Mutating a nanobody against a thioredoxin-like fold protein

The starting design was a 126-residue nanobody, modelled against a thioredoxin-like fold domain-containing protein from unclassified Candidatus Peregrinibacteria. Nothing was tested at the bench: all structures and effects on binding are computed predictions.

Target sequence, possibly one domain of the protein: MTTFEVISADCPLCRTTLKTLRSAIEKRGCGCKVVEHRCQGDECCEPAKSHDVKAVPTVIRDGKTVHVGKLTQQEAEALLPSR

Starting nanobody: QVQLQESGGGLVQAGGSLRLSCAASERTLSDYGVGWFRQGPGKEREFAAAISSDGDDTYYADSVKGRFTISRDNDKNTVYLQMNSLKPDDTAVYYCAAGKSDKDAGSIFSYAYDYWGQGTQVTVSS

Structure prediction before any mutation:
Amino acid sequence: MTTFEVISADCPLCRTTLKTLRSAIEKRGCGCKVVEHRCQGDECCEPAKSHDVKAVPTVIRDGKTVHVGKLTQQEAEALLPSR
Amino acid sequence: QVQLQESGGGLVQAGGSLRLSCAASERTLSDYGVGWFRQGPGKEREFAAAISSDGDDTYYADSVKGRFTISRDNDKNTVYLQMNSLKPDDTAVYYCAAGKSDKDAGSIFSYAYDYWGQGTQVTVSS
């Protein structure tokens, strides 16, 4: 139903962001989907271009940028849809 | 505005090391994430490494991971790229670039950077 996309360079902060978001989703039980888009700079990262993403990690919810940079557990929980 | 100057390039044998520096003329570099990009002969410019404005987060292209280390010294308004275990394929003009980041984030995307240095040549002989 709700889909999260994470624009990532497979960096430590990016991996932590994915882990934190997935943990919040599991705790909520929302059935949300998480898709990681790994980028190697400008090439082969069309999702970053289409959302005008300028930094990693960036979290996109249902086609809209909702967070840029370090993601705390509290922030991840706030990004989830209402119960 | 921010004016960037790279230094530390040169000729080195394969397996050797170089340290590149990117210095800004103003103290505002501490508000910027900094990236290193490189363009080899006959190639498009590609991302090499980046560091967040506070220095806590670093990003590397797969081709340089484990060999290159980016760091910053905000007191000197300078960012460094330590390049170890150099290979002929690392031969390129290396550019530093600076862009303002909204949070503890960096960018691997060239279009996210507003200010660019003139570049420094690194040549790695076999």

Residues are numbered sequentially along each chain, not by an antibody scheme. The nanobody sat mainly on target loops, making most of its contacts through CDR3. Its Ile108 and Phe109 lay against target Cys39 and Gly41, with Phe109 also reaching Cys45, Ala48, Val53, Lys54 and Val56. Binder Gly106, Ser107 and Tyr111 hydrogen-bonded to the target backbone at Val56, Lys54 and Val53, respectively, and Ser110 to target Asp42. From CDR2, Asp57 touched target Leu13 and Tyr59 touched Cys11 and Val56, while framework Asp62 met target Gln40. Each round mutated the running best and was compared with it.

The first round paired D31N in CDR1 with K103E in CDR3, and was predicted to impair binding. Neither original residue had a steady target contact, and the variant could not be placed with confidence. The contacts do not explain the loss or assign it to either mutation. Both were dropped.

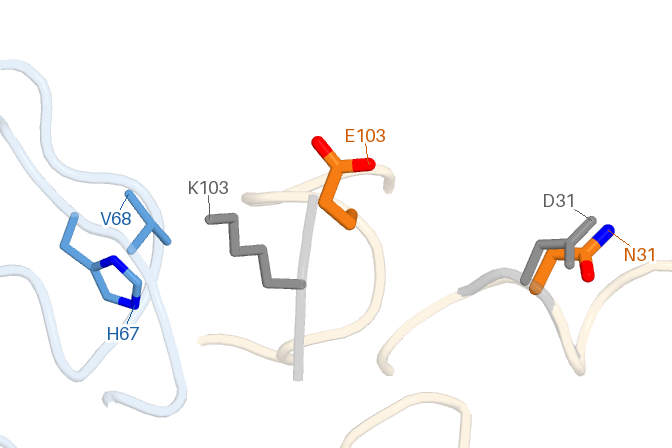
K103E and D31N laid onto the earlier pose, with target His67 and Val68; in close-ups, old side chains are gray, new ones orange and target residues blue. Throughout, dashed lines are the polar contacts of just the one model drawn; the description keeps to bonds found in a majority of the models.

Round 2 tried Y111W in CDR3, which left predicted binding about the same. Tryptophan kept the hydrogen bond to the backbone of target Val53, but lay against Asp42, Ala48 and Lys49 where tyrosine had lain against Val53 and Lys54. The larger ring apparently traded one patch for another of similar worth, and tyrosine stayed.

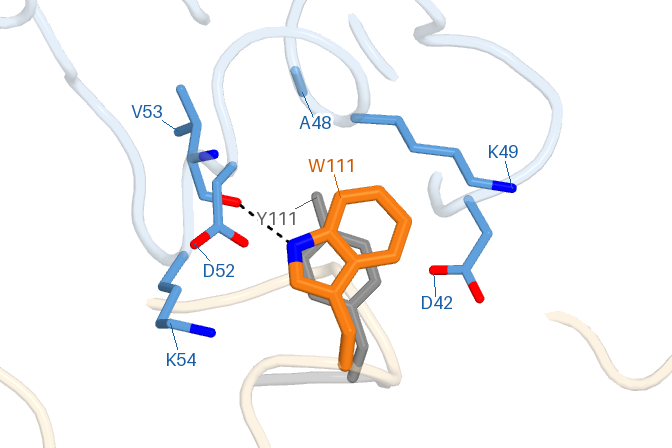
Y111W with target Asp42, Ala48, Lys49, Asp52, Val53 and Lys54.

T58M, in round 3, made no appreciable difference to predicted binding. This CDR2 threonine only grazed target Cys11 and Pro12, and methionine only grazed Cys11. A longer, greasier side chain probably had little to bury here. It was not kept.

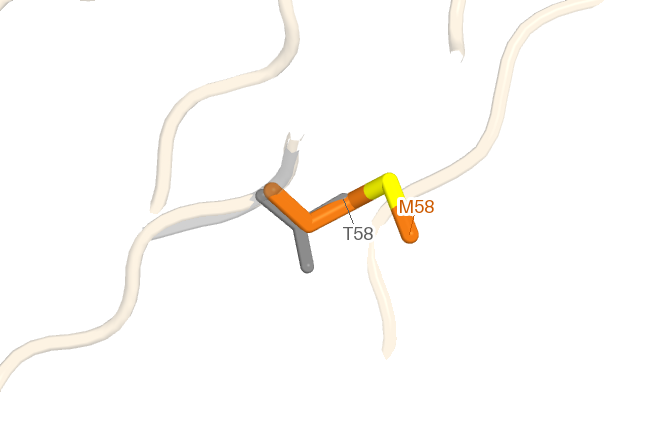
T58M, with no target residue near enough to be drawn.

In round 4, F109L was predicted to impair binding severely. The CDR3 phenylalanine had nestled among target Cys39, Gly41, Cys45, Ala48, Val53, Lys54 and Val56, and with leucine no reliable pose emerged. Leucine is also hydrophobic, so the pocket seemed to need the size and flat shape of the ring as well. Phe109 was retained.

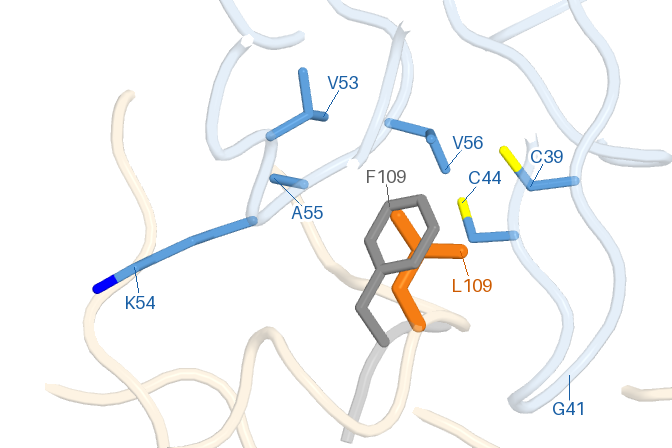
F109L with target Cys39, Gly41, Cys44 and Val53 through Val56.

Round 5 combined D31N with G106L in CDR3, and the pair was predicted to improve binding. Position 31 still made no steady contact. Leu106 preserved glycine's backbone hydrogen bond with target Val56 and added a side chain against Cys11 and Leu13, a nonpolar patch suited to it. Nearby, binder Tyr59 shifted its packing from target Val56 to Ala9, binder Ile108 did the reverse, and binder Asp62 stopped packing against Gln40. The leucine was the likelier source of the gain, though this round did not separate the mutations. Both entered the running best.

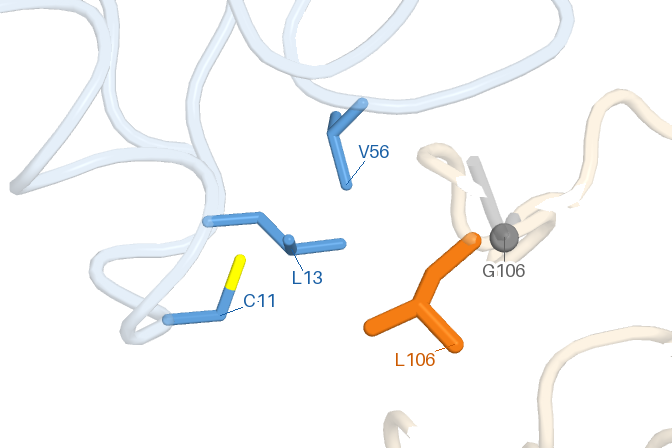
G106L with target Cys11, Leu13 and Val56.

L106N followed in round 6 and was predicted to impair binding. Asparagine held the backbone bond to target Val56 but lost the contacts with Cys11 and Leu13, and a new contact between binder Asp102 and target Val68 did not make up for it. Since asparagine is polar and near leucine in size, this suggested that the patch rewarded hydrophobic character. Leu106 stayed.

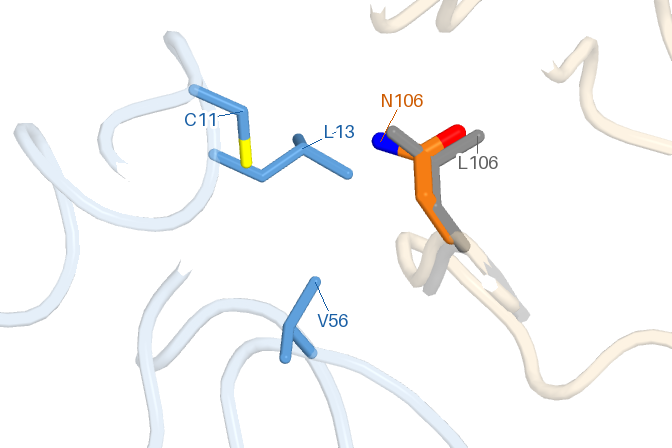
L106N with target Cys11, Leu13 and Val56.

Round 7 made the CDR3 mutations A105G and Y111R, which together were predicted to impair binding. Ala105 had brushed target Leu13, Ala55, Val56, Val68 and Gly69; glycine no longer reached Leu13 or Val68. Arg111 kept tyrosine's bond to the target Val53 backbone and its contact with Lys49, and added a bond to the Ala48 backbone, but gave up packing against Val53 and Lys54. Binder Leu106 also slipped off target Leu13, binder Ile108 left Val56, and binder Glu44 came near the like-charged target Glu43. Glycine may have loosened the loop, but either mutation could have been responsible. Neither was carried forward.

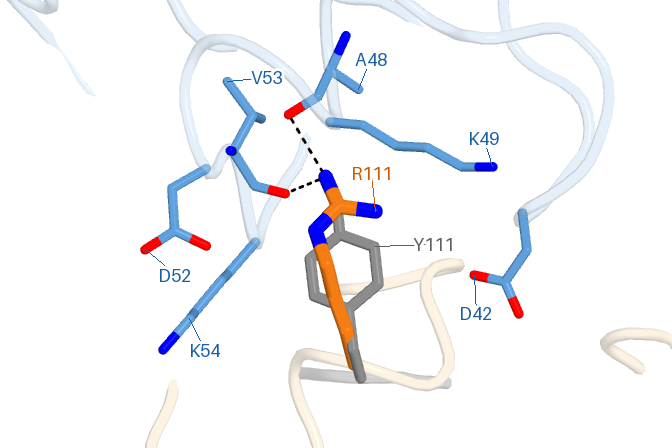
Y111R with target Asp42, Ala48, Lys49, Asp52, Val53 and Lys54.

With S110K in round 8, predicted binding was essentially unchanged. This CDR3 serine had hydrogen-bonded to target Asp42 through both backbone and side chain, whereas lysine simply rested against it. The opposite charges formed no salt bridge, and the new contact seemed only to offset the lost bonds. Serine remained.

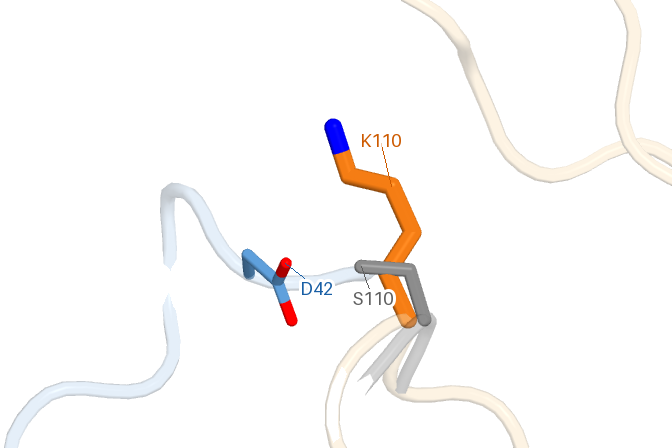
S110K with target Asp42.

Round 9 joined D104S in CDR3 to Y111W, and the combination was predicted to impair binding. Like aspartate, Ser104 touched target Lys70 and shared a backbone hydrogen bond with it. Trp111 made the same contacts as in round 2, and binder Ile108 picked up target Cys39. Because Y111W alone had been neutral, albeit in an earlier design, suspicion fell on D104S. Losing a negative charge beside Lys70 might have mattered, though the contacts did not show it. The pair was discarded.

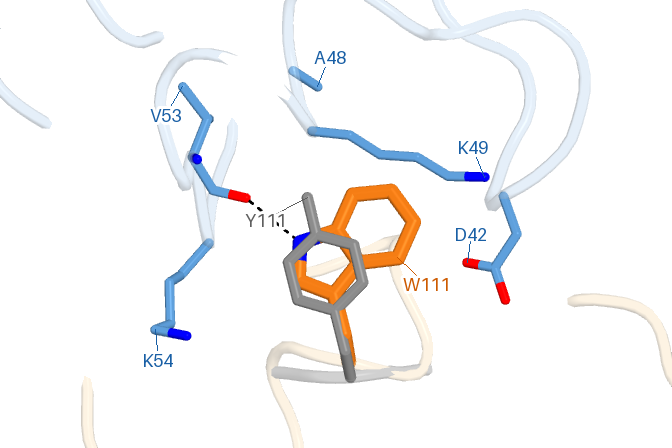
Y111W with target Asp42, Ala48, Lys49, Val53 and Lys54.

In round 10 came the CDR3 pair D102R and Y111R, predicted to improve binding. Asp102 had only skimmed target Val68, while the longer arginine hydrogen-bonded to its backbone. Arg111 again bonded to the backbone of target Ala48 and Val53, in place of tyrosine's packing against Val53 and Lys54. Arginine offers several hydrogen-bond donors on a long arm, which suits exposed backbone carbonyls. Binder Ile108 moved from target Val56 to Cys39 and Gln40, and binder Glu44 again approached target Glu43. Y111R had now appeared in both a loss and a gain, so its own contribution was uncertain. Both arginines joined the running best.

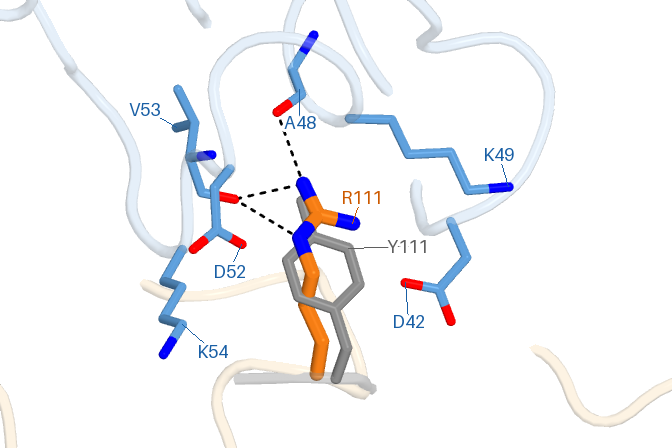
Y111R with target Asp42, Ala48, Lys49, Asp52, Val53 and Lys54.

D57E in CDR2 and F109I, made together in round 11, were predicted to impair binding sharply. Asp57 had touched target Leu13 and Phe109 had filled its pocket, but the variant had no dependable pose. Round 4 made the missing ring the probable cause, although D57E was not tested alone. Both were set aside.

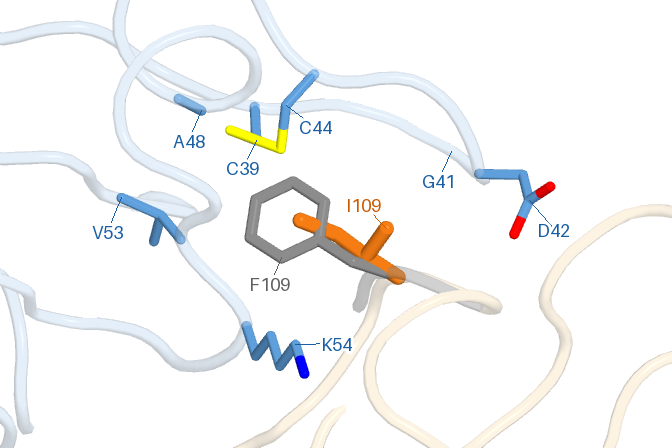
F109I with target Cys39, Gly41, Asp42, Cys44, Ala48, Val53 and Lys54.

Round 12 introduced R102E and F109S, and these were predicted to impair binding greatly. Glu102, unable to donate arginine's hydrogen bond, merely brushed target Val68. Ser109 gave up the pocket contacts and only grazed target Asp42 and Lys54. Binder Ser107 lost its bond to the Lys54 backbone, while binder Ile108 gained one and moved from Gln40 to Val56, and framework Phe47 reached target Gly41. The vacated pocket probably cost most, but the two effects were not separated. The running best stood.

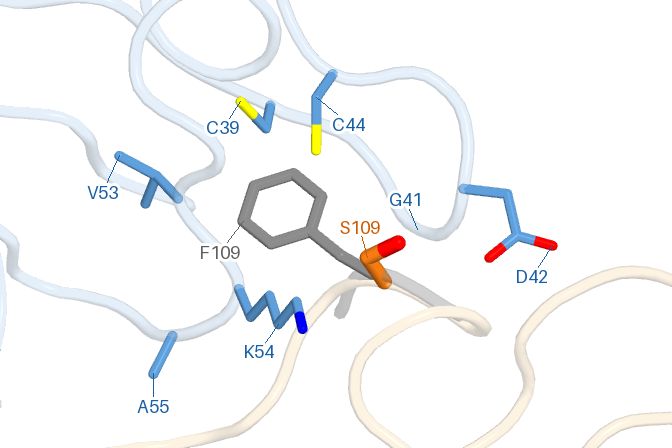
F109S with target Cys39, Gly41, Asp42, Cys44, Val53, Lys54 and Ala55.

For D104Q with I108T in round 13, the pair was predicted to impair binding by a wide margin. Gln104 kept its backbone bond and contact with target Lys70 but lost Gly69. Ile108 had packed against target Cys39, Gln40 and Gly41, whereas the smaller, more polar threonine made only glancing contact with Ala9, Gly41 and Asp42. Binder Arg102 also lost its bond to target Val68. Reduced nonpolar packing and the missing charge at 104 could both have contributed. Neither mutation was kept.

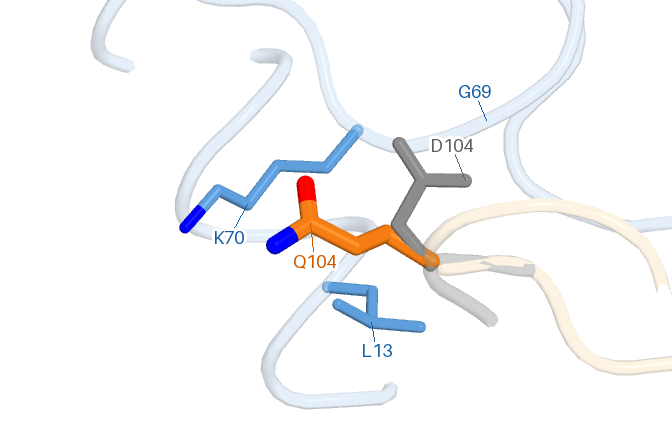
D104Q with target Leu13, Gly69 and Lys70.

Round 14 tested F109H and S110H, predicted together to impair binding heavily. The original residues had supplied the pocket contacts and the hydrogen bonds to target Asp42, and their replacement left no credible pose. Histidine is aromatic but smaller and more polar than phenylalanine, so it likely suited the pocket poorly, though S110H may have added to the damage. Both were dropped.

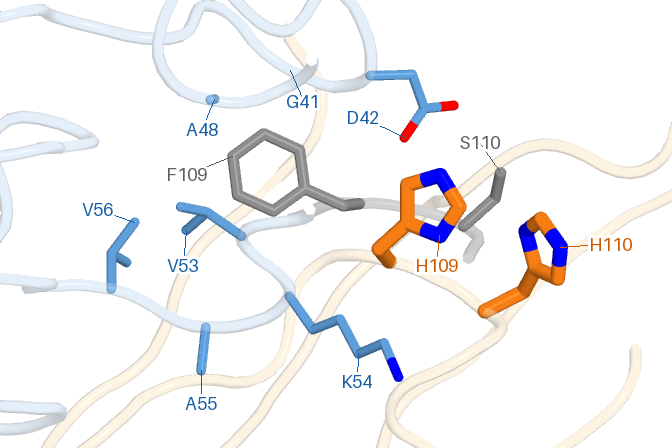
F109H and S110H with target Gly41, Asp42, Ala48 and Val53 through Val56.

S107L, the CDR3 mutation of round 15, was predicted to improve binding greatly. Leucine gave up serine's hydrogen bond to the target Lys54 backbone and packed against Ala55 instead. Binder Ile108 returned from target Gln40 to Val56, framework Phe47 settled against target Gly41, and binder Glu44 moved away from target Glu43. Covering nonpolar surface, along with these shifts, appeared to be worth much more than a bond that water could replace. This became the running best.

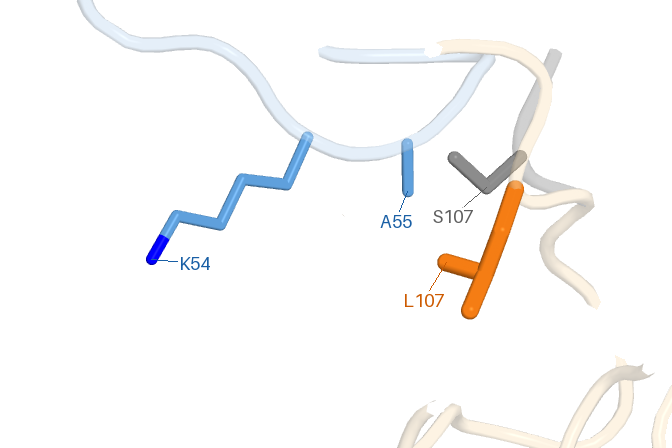
S107L with target Lys54 and Ala55.

Round 16 changed CDR2 with D57S and Y59E, which were predicted to impair binding. Ser57 touched target Leu13 as aspartate had. Tyr59 had lain against target Ala9 and Asp10, but glutamate kept only Ala9. Losing the ring and putting a negative charge near Asp10 was a plausible cause, though Y59E was not isolated. The pair was not kept.

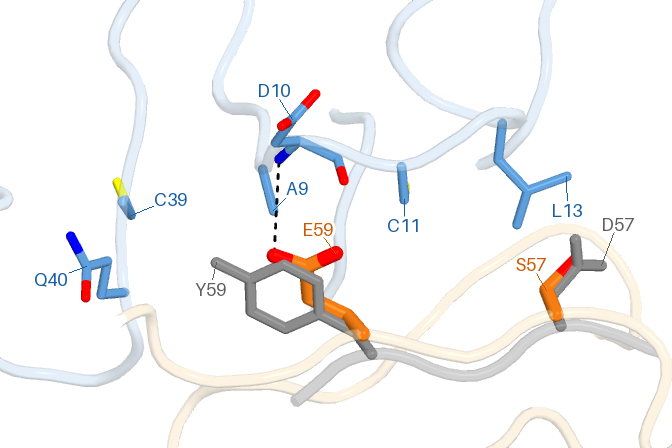
Y59E and D57S with target Ala9, Asp10, Cys11, Leu13, Cys39 and Gln40.

The overall best was the round 15 design, carrying D31N, D102R, G106L, S107L and Y111R. It was predicted to bind far better than the start, with a confidently modelled interface in which binder Arg111 also formed salt bridges to target Asp42 and Asp52.

Final nanobody: QVQLQESGGGLVQAGGSLRLSCAASERTLSNYGVGWFRQGPGKEREFAAAISSDGDDTYYADSVKGRFTISRDNDKNTVYLQMNSLKPDDTAVYYCAAGKSRKDALLIFSRAYDYWGQGTQVTVSS

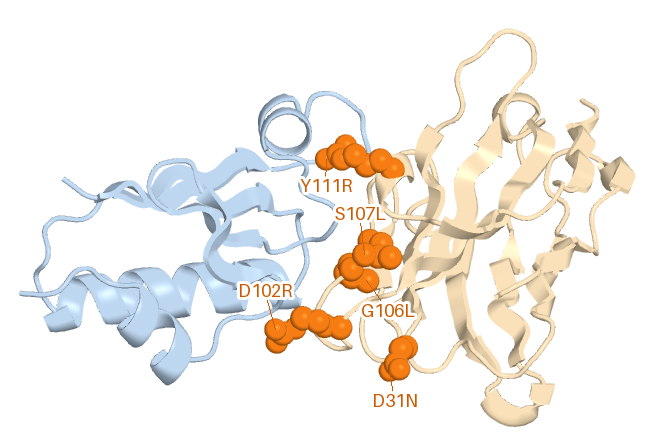
The final complex, with the target pale blue, the binder pale orange and side chains that differ from the start as orange spheres.

For this target, the predictions favored a hydrophobic run of CDR3 residues. Binder Phe109 belonged in the pocket around target Cys39, Cys45, Val53 and Val56, with Leu106 against Cys11 and Leu13, Leu107 against Ala55, and Ile108 against Cys39, Gly41 and Val56. Around that core they favored, on evidence from paired mutations only, arginines at binder 102 and 111 to bond with the target backbone, aspartate at 104 beside target Lys70, and tyrosine at 59 by Ala9 and Asp10. Binder positions 58 and 110 tolerated methionine and lysine, respectively, without gain. The changes to avoid were a smaller or more polar residue at 109, a polar one at 106 or 107 and, less certainly, a polar one at 108 or glycine at 105.